Engineer: The starting design is a nanobody against the ribosome maturation factor RimP from Spirochaetia.

Target: MLQTGIQQNELFAEYAPLLEALGITLVDISRVDHGLTVGISIIIMTKDHEVSIAECSKVYKLVYPRMEMKLGERDLQLEVSTPGLQRTMRDYYEFSLYTGKRVRIYDTGYAQWVSGVIESSDDKSITLTSAQIGDSTEIVESMVVDFSKIQKAKLDYRWEDNSHGN

Starting design: QVQLVESGGGLVQAGGSLRLSCAASGFSVEPAFDWWYRQAPGKEREWVAAISIPKNKTWYADSVKGRFTISRDNAKNTVYLQMNSLKPEDTAVYYCNVLTVDEDDEISDYWGQGTQVTVSA

Structure prediction before any mutation:
Amino acid sequence: MLQTGIQQNELFAEYAPLLEALGITLVDISRVDHGLTVGISIIIMTKDHEVSIAECSKVYKLVYPRMEMKLGERDLQLEVSTPGLQRTMRDYYEFSLYTGKRVRIYDTGYAQWVSGVIESSDDKSITLTSAQIGDSTEIVESMVVDFSKIQKAKLDYRWEDNSHGN
Amino acid sequence: QVQLVESGGGLVQAGGSLRLSCAASGFSVEPAFDWWYRQAPGKEREWVAAISIPKNKTWYADSVKGRFTISRDNAKNTVYLQMNSLKPEDTAVYYCNVLTVDEDDEISDYWGQGTQVTVSA
């Protein structure tokens, strides 16, 4: 199931504004403590280009010393990455980041996977266009799906939908 | 040489107010972002408030929202933290942080030495 509240997570709230000032969008940040080792996983994106190696390095150089100061004697393992083409989303917030991208959601009302392009999202629902319910060949031009109906969601990259040349 | 000069810390009764200042000088590149952090004894350092430059957009930790206000005087290169309705839980060393990004996108990150704030019951 997807979660709510990533924007109120302490690490997310700390770093999202800092990255925004640098033109970088924070998608997700997580912390896992294993004894004396602390793992931090950061997923970033940009709005109008592919994330570069230089941008990942910039985020790493910004976050590493801040986390190191928190951790004292504990070892830090920090990863910075981008969303995969078929990323499984963790928080409903992510829908707001993917406007114009195709997603697959498992809709509990239909008991089916629904694929469509995110036109918009608010704090309760998404609006999908060019939607396809299950294996049906019928295209639903526009549909609104309440977050409460969404059990799972993934990015649904398709080569034919690549719009780099728009 | 970059210098960060923090001031305004001290001892105050619960319910009182303090105003922290961090005057910055010696930068060859304009600051892009300012933070206030704090660290209580035995705890991890935590963020408190942030302000972007030049747009002056602000963010606050939930624990201080409505009580603390970050602001900046761009002409003086000074960031402020107005702390109202102080609680014993606000007792900590407060640090300012200044971030710069140069023309080659190299990040430089500067920290003050900290100023003690003690809030008595």
């Amino acid at each position: 199931m997807l979660q709510t509240g990533i924007q109120q997570n302490e690490l997310f709230a700390e770093y999202a504004p800092l990255l925004e000032a640098l033109g970088i969008t924070l998608v997700d940040i997580s912390r896992v403590d294993h004894g004396l080792t602390v793992g931090i996983s950061i997923i970033i994106m940009t709005k109008d280009h592919e994330v570069s190696i230089a941008e990942c390095s910039k985020v790493y150089k910004l976050v590493y010393p801040r986390m190191e100061m928190k951790l004292g004697e504990r070892d830090l393992q920090l990863e910075v990455s981008t969303p995969g083409l078929q990323r499984t989303m963790r928080d409903y917030y992510e829908f707001s980041l993917y406007t114009g991208k195709r997603v697959r959601i498992y809709d509990t009302g239909y008991a089916q996977w629904v694929s469509g392009v995110i036109e918009s999202s608010d704090d309760k629902s998404i609006t999908l266009t060019s939607a396809q319910i299950g294996d049906s060949t019928e295209i639903v031009e526009s549909m609104v799906v309440d977050f409460s109906k969404i059990q799972k969601a993934k990015l649904d990259y398709r080569w034919e939908d690549n719009s780099h040349g728009n | 040489q970059v210098q960060l000069v923090e001031s305004g810390g001290g001892l105050v009764q619960a319910g009182g107010s303090l105003r922290l200042s961090c005057a910055a000088s010696g930068f060859s590149v304009e600051p892009a972002f300012d933070w206030w952090y704090r660290q209580a004894p035995g705890k991890e350092r935590e963020w408190v408030a942030a302000i972007s430059i030049p747009k002056n957009k602000t963010w606050y930790a939930d624990s201080v929202k409505g009580r603390f206000t970050i602001s900046r005087d761009n002409a003086k290169n000074t960031v402020y933290l107005q702390m109202n309705s102080l609680k014993p839980e606000d007792t900590a060393v407060y640090y300012c942080n200044v971030l710069t990004v140069d023309e080659d996108d190299e990040i430089s990150d500067y920290w003050g030495q900290g100023t003690q704030v003690t809030v008595s019951a």

How does it sit?

Analyst: Every structure and binding outcome here is computed, with nothing measured. Numbering is sequential along each chain, not an antibody scheme.

The binder lies across target helices. Its Phe33, Trp35, Tyr37, Trp47 and Trp59 cover the target's stretch from Ala13 to Ala21, and its CDR3 loop meets target Lys58, Lys61, Leu62 and Arg66. Framework Glu44 forms salt bridges with target Arg31 and Arg74.

Engineer: In CDR3, Asp105 pairs with target Lys58, and Ile107 rests against Lys58 and Leu62. Does changing aspartate 105 to lysine and isoleucine 107 to proline weaken or strengthen binding?

Analyst: It strengthens predicted binding, and this becomes the baseline. Both new residues contact target Leu22, while target Lys58 gains a backbone hydrogen bond with binder Asp104 and packing from Glu106. The loop may settle better, though neither edit can be credited alone.

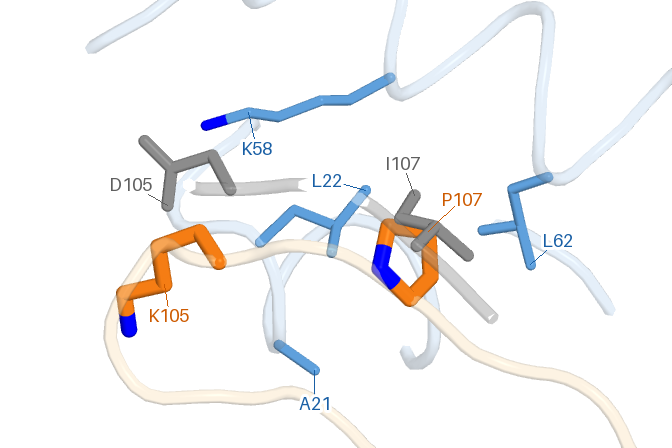
Aspartate 105 to lysine and isoleucine 107 to proline, with old side chains gray, new ones orange, and target Leu22, Lys58 and Leu62 blue. In every panel, a dashed line is a polar contact in that particular model; the text counts only contacts that most of the models share.

Engineer: Asn97 in CDR3 hydrogen-bonds to target Arg66. Does asparagine 97 to serine make the binder stick better?

Analyst: No, predicted binding is worse. Serine keeps the bond, but binder Trp35 and Lys105 lose their packing against target Glu14 and Leu22, respectively, which may explain the cost.

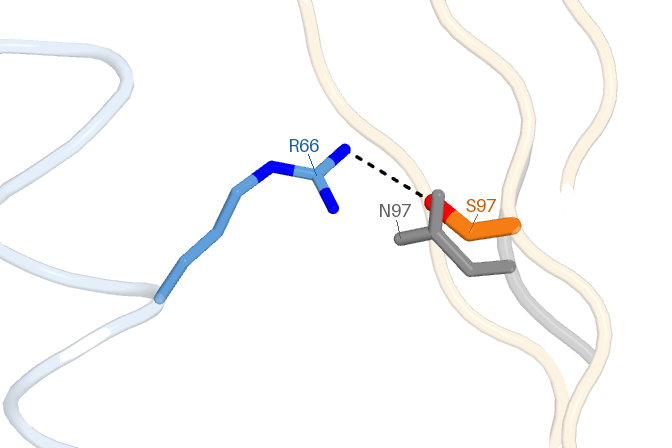
Asparagine 97 to serine, beside target Arg66.

Engineer: Phe33 in CDR1 lies against target Pro17 and Leu18. Is the phenylalanine 33 to tyrosine variant a stronger binder?

Analyst: No, it is predicted to be far weaker, with no reliable placement on the target. The added hydroxyl may be hard to accommodate on this nonpolar patch.

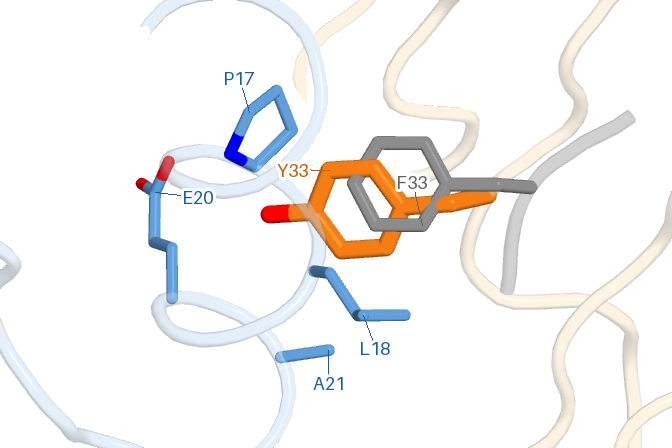
Phenylalanine 33 to tyrosine, near target Pro17, Leu18 and Ala21.

Engineer: Glu106 touches target Lys58 and pairs with Lys61, while Pro107 meets target Leu22. How do glutamate 106 to aspartate and proline 107 to asparagine affect the bound state?

Analyst: The modelled complex is greatly destabilised. Its geometry is too uncertain to describe contacts, and either edit could be responsible.

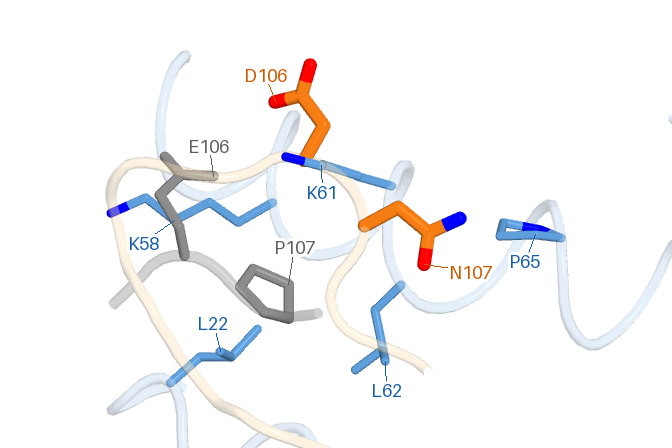
Glutamate 106 to aspartate and proline 107 to asparagine, overlaid on the earlier pose near target Leu22, Lys58 and Lys61.

Engineer: Phe33 covers target Pro17 and Leu18, and Lys105 touches target Leu22. Do phenylalanine 33 to isoleucine and lysine 105 to histidine weaken or strengthen binding?

Analyst: They sharply weaken predicted binding. Isoleucine keeps both partners, while histidine only grazes target Leu22 and Lys58. Poorer packing at either site could contribute.

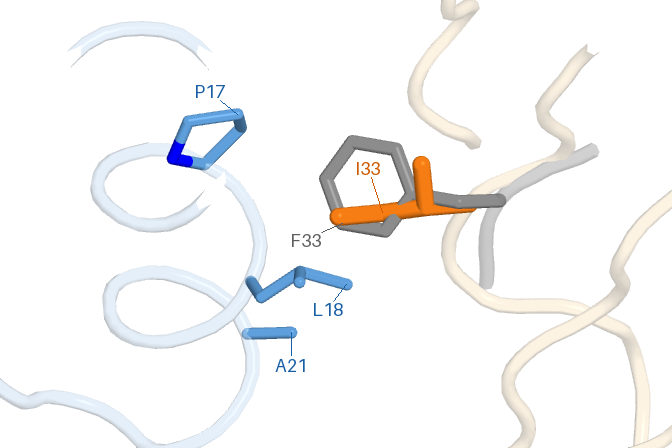
Phenylalanine 33 to isoleucine, near target Pro17, Leu18 and Ala21.

Engineer: On that same Pro17 and Leu18 patch, does phenylalanine 33 to leucine improve binding?

Analyst: No, computed binding worsens. Leucine reaches Pro17 but loses Leu18, and some packing elsewhere goes too. The patch seems to suit a flat, nonpolar ring.

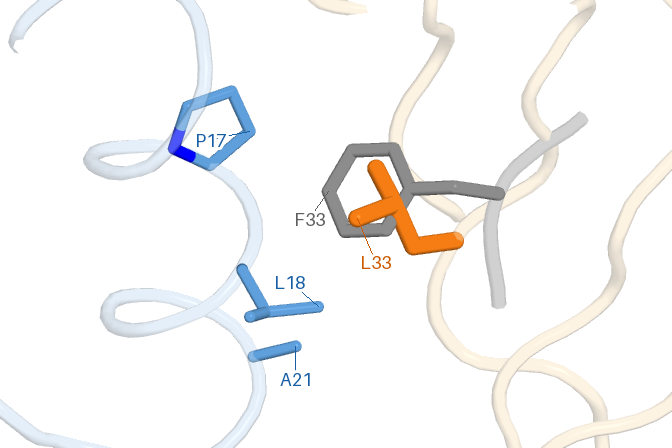
Phenylalanine 33 to leucine, near target Pro17, Leu18 and Ala21.

Engineer: Glu106 leans on target Lys58 and forms a salt bridge with Lys61. Does glutamate 106 to asparagine give a stronger binder?

Analyst: Yes, it is predicted to be stronger, and it becomes the baseline. Asparagine gives up the salt bridge and only brushes Lys58, so the contacts do not explain the gain.

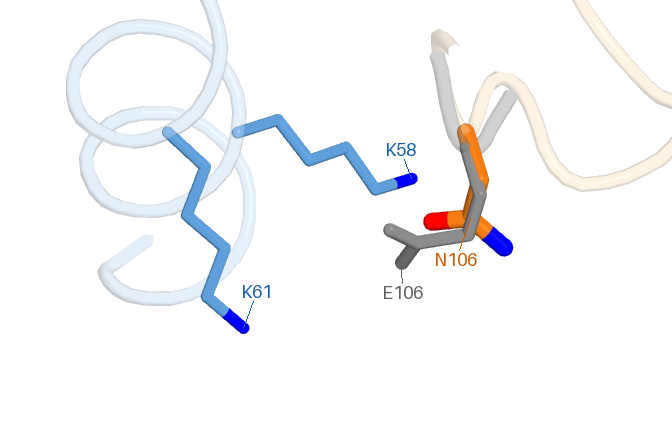
Glutamate 106 to asparagine, beside target Lys58 and Lys61.

Engineer: Asp109 in CDR3 forms a salt bridge with target Arg66. What does aspartate 109 to asparagine do to the bound state?

Analyst: The predicted bound state is destabilised. Asparagine touches Arg66 and hydrogen-bonds to it and to the backbone of target Leu62, but these neutral contacts apparently cannot replace the charge pair.

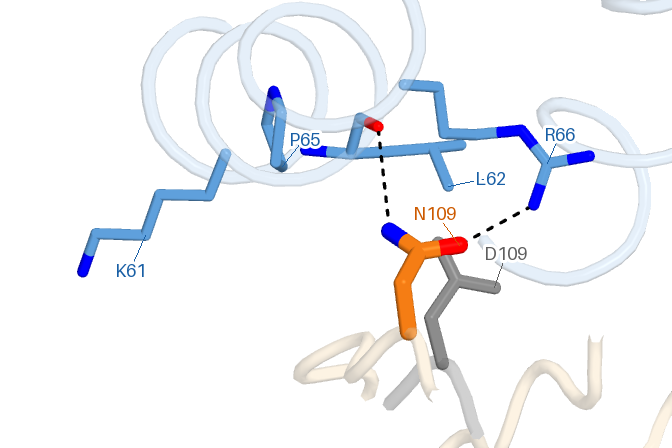
Aspartate 109 to asparagine, near target Leu62 and Arg66.

Engineer: Lys57 in CDR2 pairs with target Glu20 in the starting design, but has no steady partner in the baseline. Does lysine 57 to asparagine weaken or strengthen binding?

Analyst: Neither, as predicted binding stays about level. Asparagine also finds no lasting contact, which probably explains the indifference. The baseline keeps lysine.

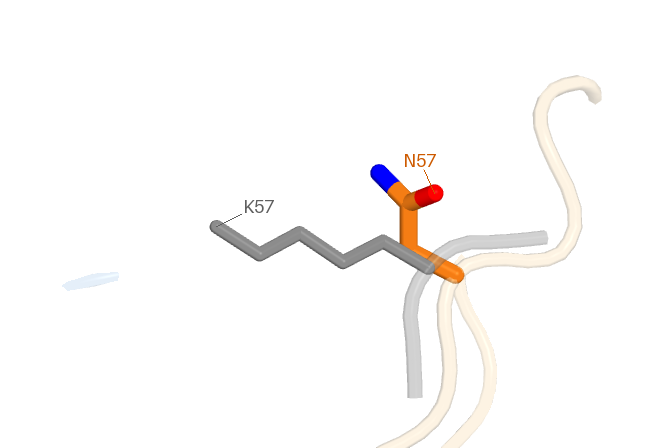
Lysine 57 to asparagine, with no target residue close enough to draw.

Engineer: Pro107 now sits against target Leu22 and Leu62. Does proline 107 to methionine help the binder stick?

Analyst: No, predicted binding is far worse. Methionine touches both leucines, but binder Val101 loses contact with Leu22. The longer side chain may crowd the loop.

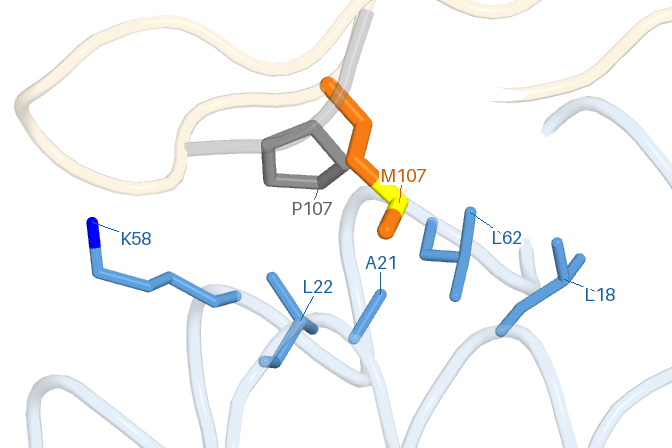
Proline 107 to methionine, near target Leu22, Lys58 and Leu62.

Engineer: Leu99 in CDR3 contacts target Leu18. Is the leucine 99 to threonine variant stronger?

Analyst: Yes, it is stronger in the predictions and becomes the baseline. Threonine keeps the Leu18 contact and hydrogen-bonds to target Arg66, which loses its bond to binder Asn97. Having both a methyl and a hydroxyl probably suits this boundary between nonpolar and charged surface.

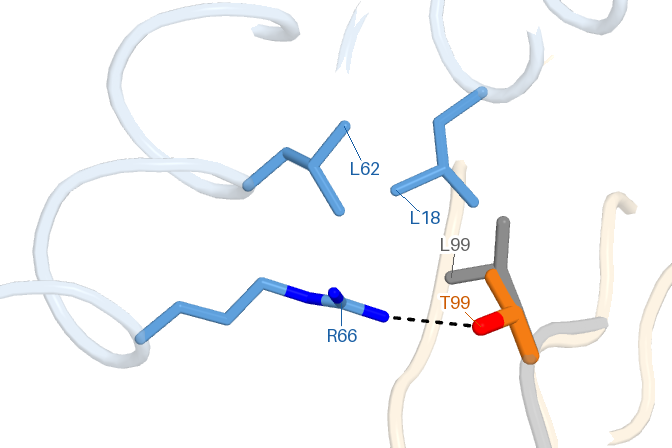
Leucine 99 to threonine, near target Leu18, Leu62 and Arg66.

Engineer: Asn106 only skims target Lys58. How does asparagine 106 to glutamine affect the bound state?

Analyst: The computed complex is strongly destabilised. Glutamine has no stable target contact, but losing so faint a touch hardly explains so large a drop.

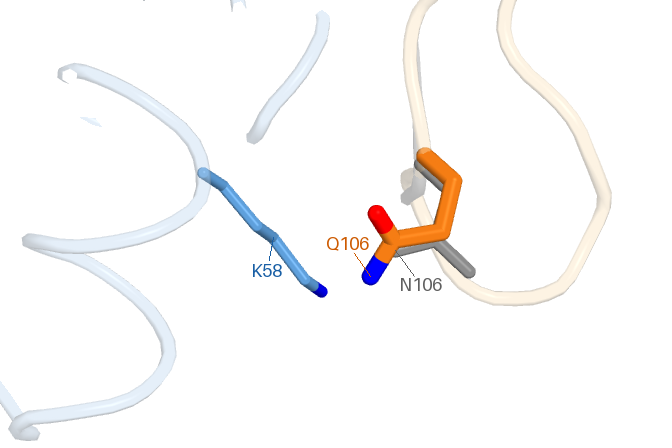
Asparagine 106 to glutamine, beside target Lys58.

Engineer: Asp109 still pairs with target Arg66. Does aspartate 109 to valine weaken or strengthen binding?

Analyst: It weakens predicted binding, although valine rests against target Pro65 and Arg66 and other contacts appear. As with asparagine, the missing negative charge is the likely cause.

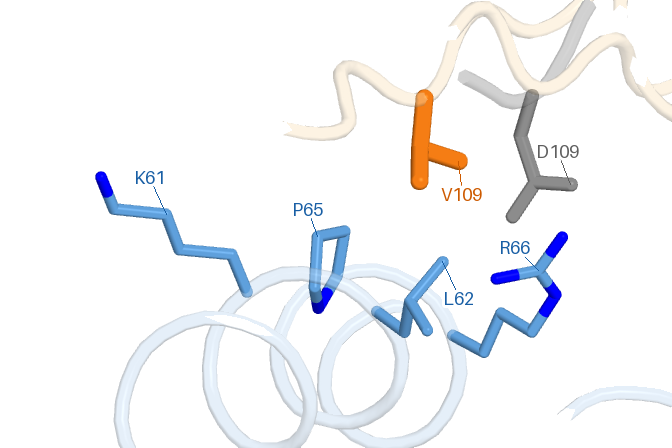
Aspartate 109 to valine, near target Pro65 and Arg66.

Engineer: Pro107 contacts target Leu22 and Leu62. Does proline 107 to serine make the binder hold better?

Analyst: No, expected binding stays roughly where it is, and the baseline keeps proline. Serine touches both leucines only lightly. Alongside the methionine trial, this suggests that compactness matters more than proline's ring.

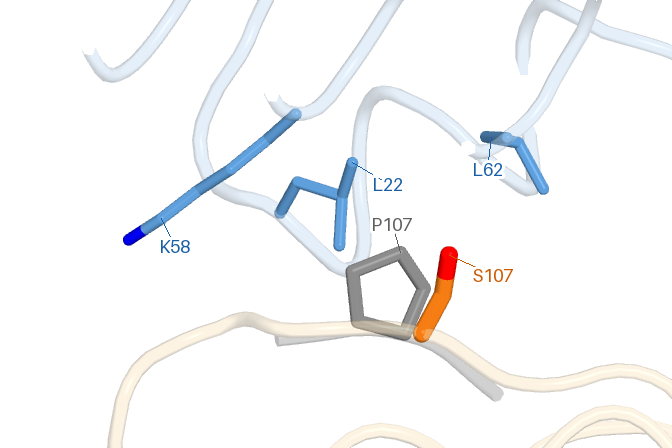
Proline 107 to serine, near target Leu22, Lys58 and Leu62.

Engineer: Asn97 now just grazes target Arg66, while Thr99 bonds to it and touches target Leu18. Do asparagine 97 to glutamine and threonine 99 to lysine give a stronger binder?

Analyst: No, it is predicted to be much weaker, with no dependable bound arrangement. Longer side chains may crowd Arg66 and lysine may repel it, but this trial cannot separate the edits.

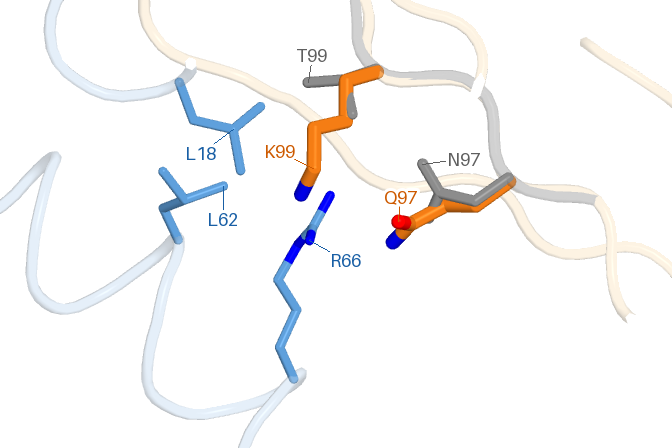
Asparagine 97 to glutamine and threonine 99 to lysine, overlaid on the earlier pose near target Leu18, Leu62 and Arg66.

Engineer: Lys105 lies against target Leu22. What is the impact of lysine 105 to glycine on the bound state?

Analyst: The modelled bound state is destabilised. Glycine scarcely reaches target Leu22 and Lys58, and binder Pro107 loses its packing against Leu22. Lysine's hydrocarbon stem probably supplies useful surface, and glycine may also loosen the loop.

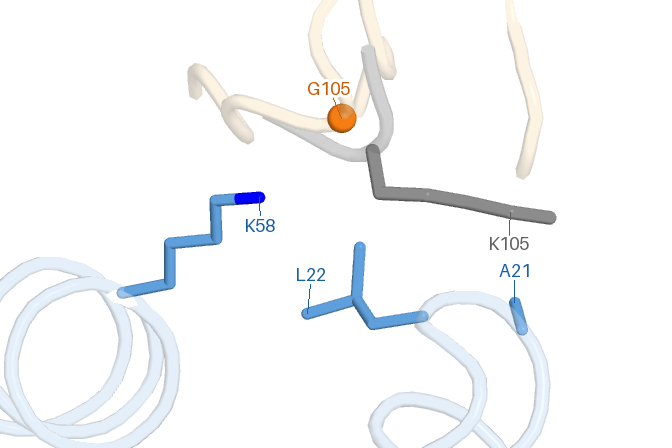
Lysine 105 to glycine, near target Ala21, Leu22 and Lys58.

Engineer: Thr99 links target Leu18 and Arg66. Does threonine 99 to glutamine weaken or strengthen binding?

Analyst: It greatly weakens predicted binding, leaving the binder's position uncertain. Polarity alone seems insufficient here, and threonine's short, branched shape probably matters.

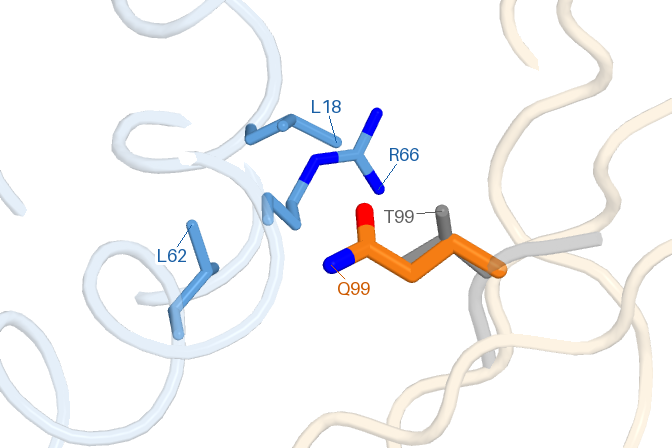
Threonine 99 to glutamine, near target Leu18, Leu62 and Arg66.

Engineer: Which design comes out best overall?

Analyst: The one carrying aspartate 105 to lysine, isoleucine 107 to proline, glutamate 106 to asparagine and leucine 99 to threonine. It is predicted to bind far better than the start, with a confidently modelled interface.

Final design: QVQLVESGGGLVQAGGSLRLSCAASGFSVEPAFDWWYRQAPGKEREWVAAISIPKNKTWYADSVKGRFTISRDNAKNTVYLQMNSLKPEDTAVYYCNVTTVDEDKNPSDYWGQGTQVTVSA

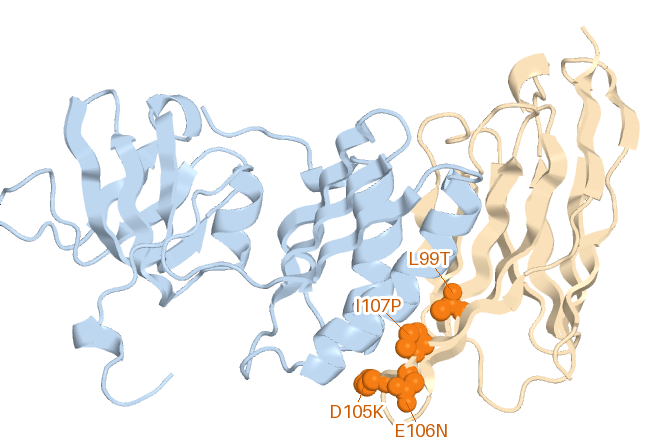
The whole final complex, with the target pale blue, the binder pale orange and the changed side chains as orange spheres.

Engineer: What does this target want from a binder?

Analyst: The predictions favor phenylalanine at binder position 33 against target Pro17 and Leu18. Around target Arg66, they favor a negative charge at 109, threonine at 99, and asparagine over serine at 97. Near target Leu22, they favor a side chain that can pack at 105, such as lysine, and a compact one at 107. Asparagine is preferred at 106 for unclear reasons.

Binder Trp35, Tyr37, Glu44, Arg45, Trp47, Trp59 and Trp111 also carry the modelled interface, though no trial tests them.

The predictions argue against tyrosine or leucine at 33, glutamine at 99 or 106, glycine at 105, methionine at 107, and trading the charge at 109 for extra neutral contacts.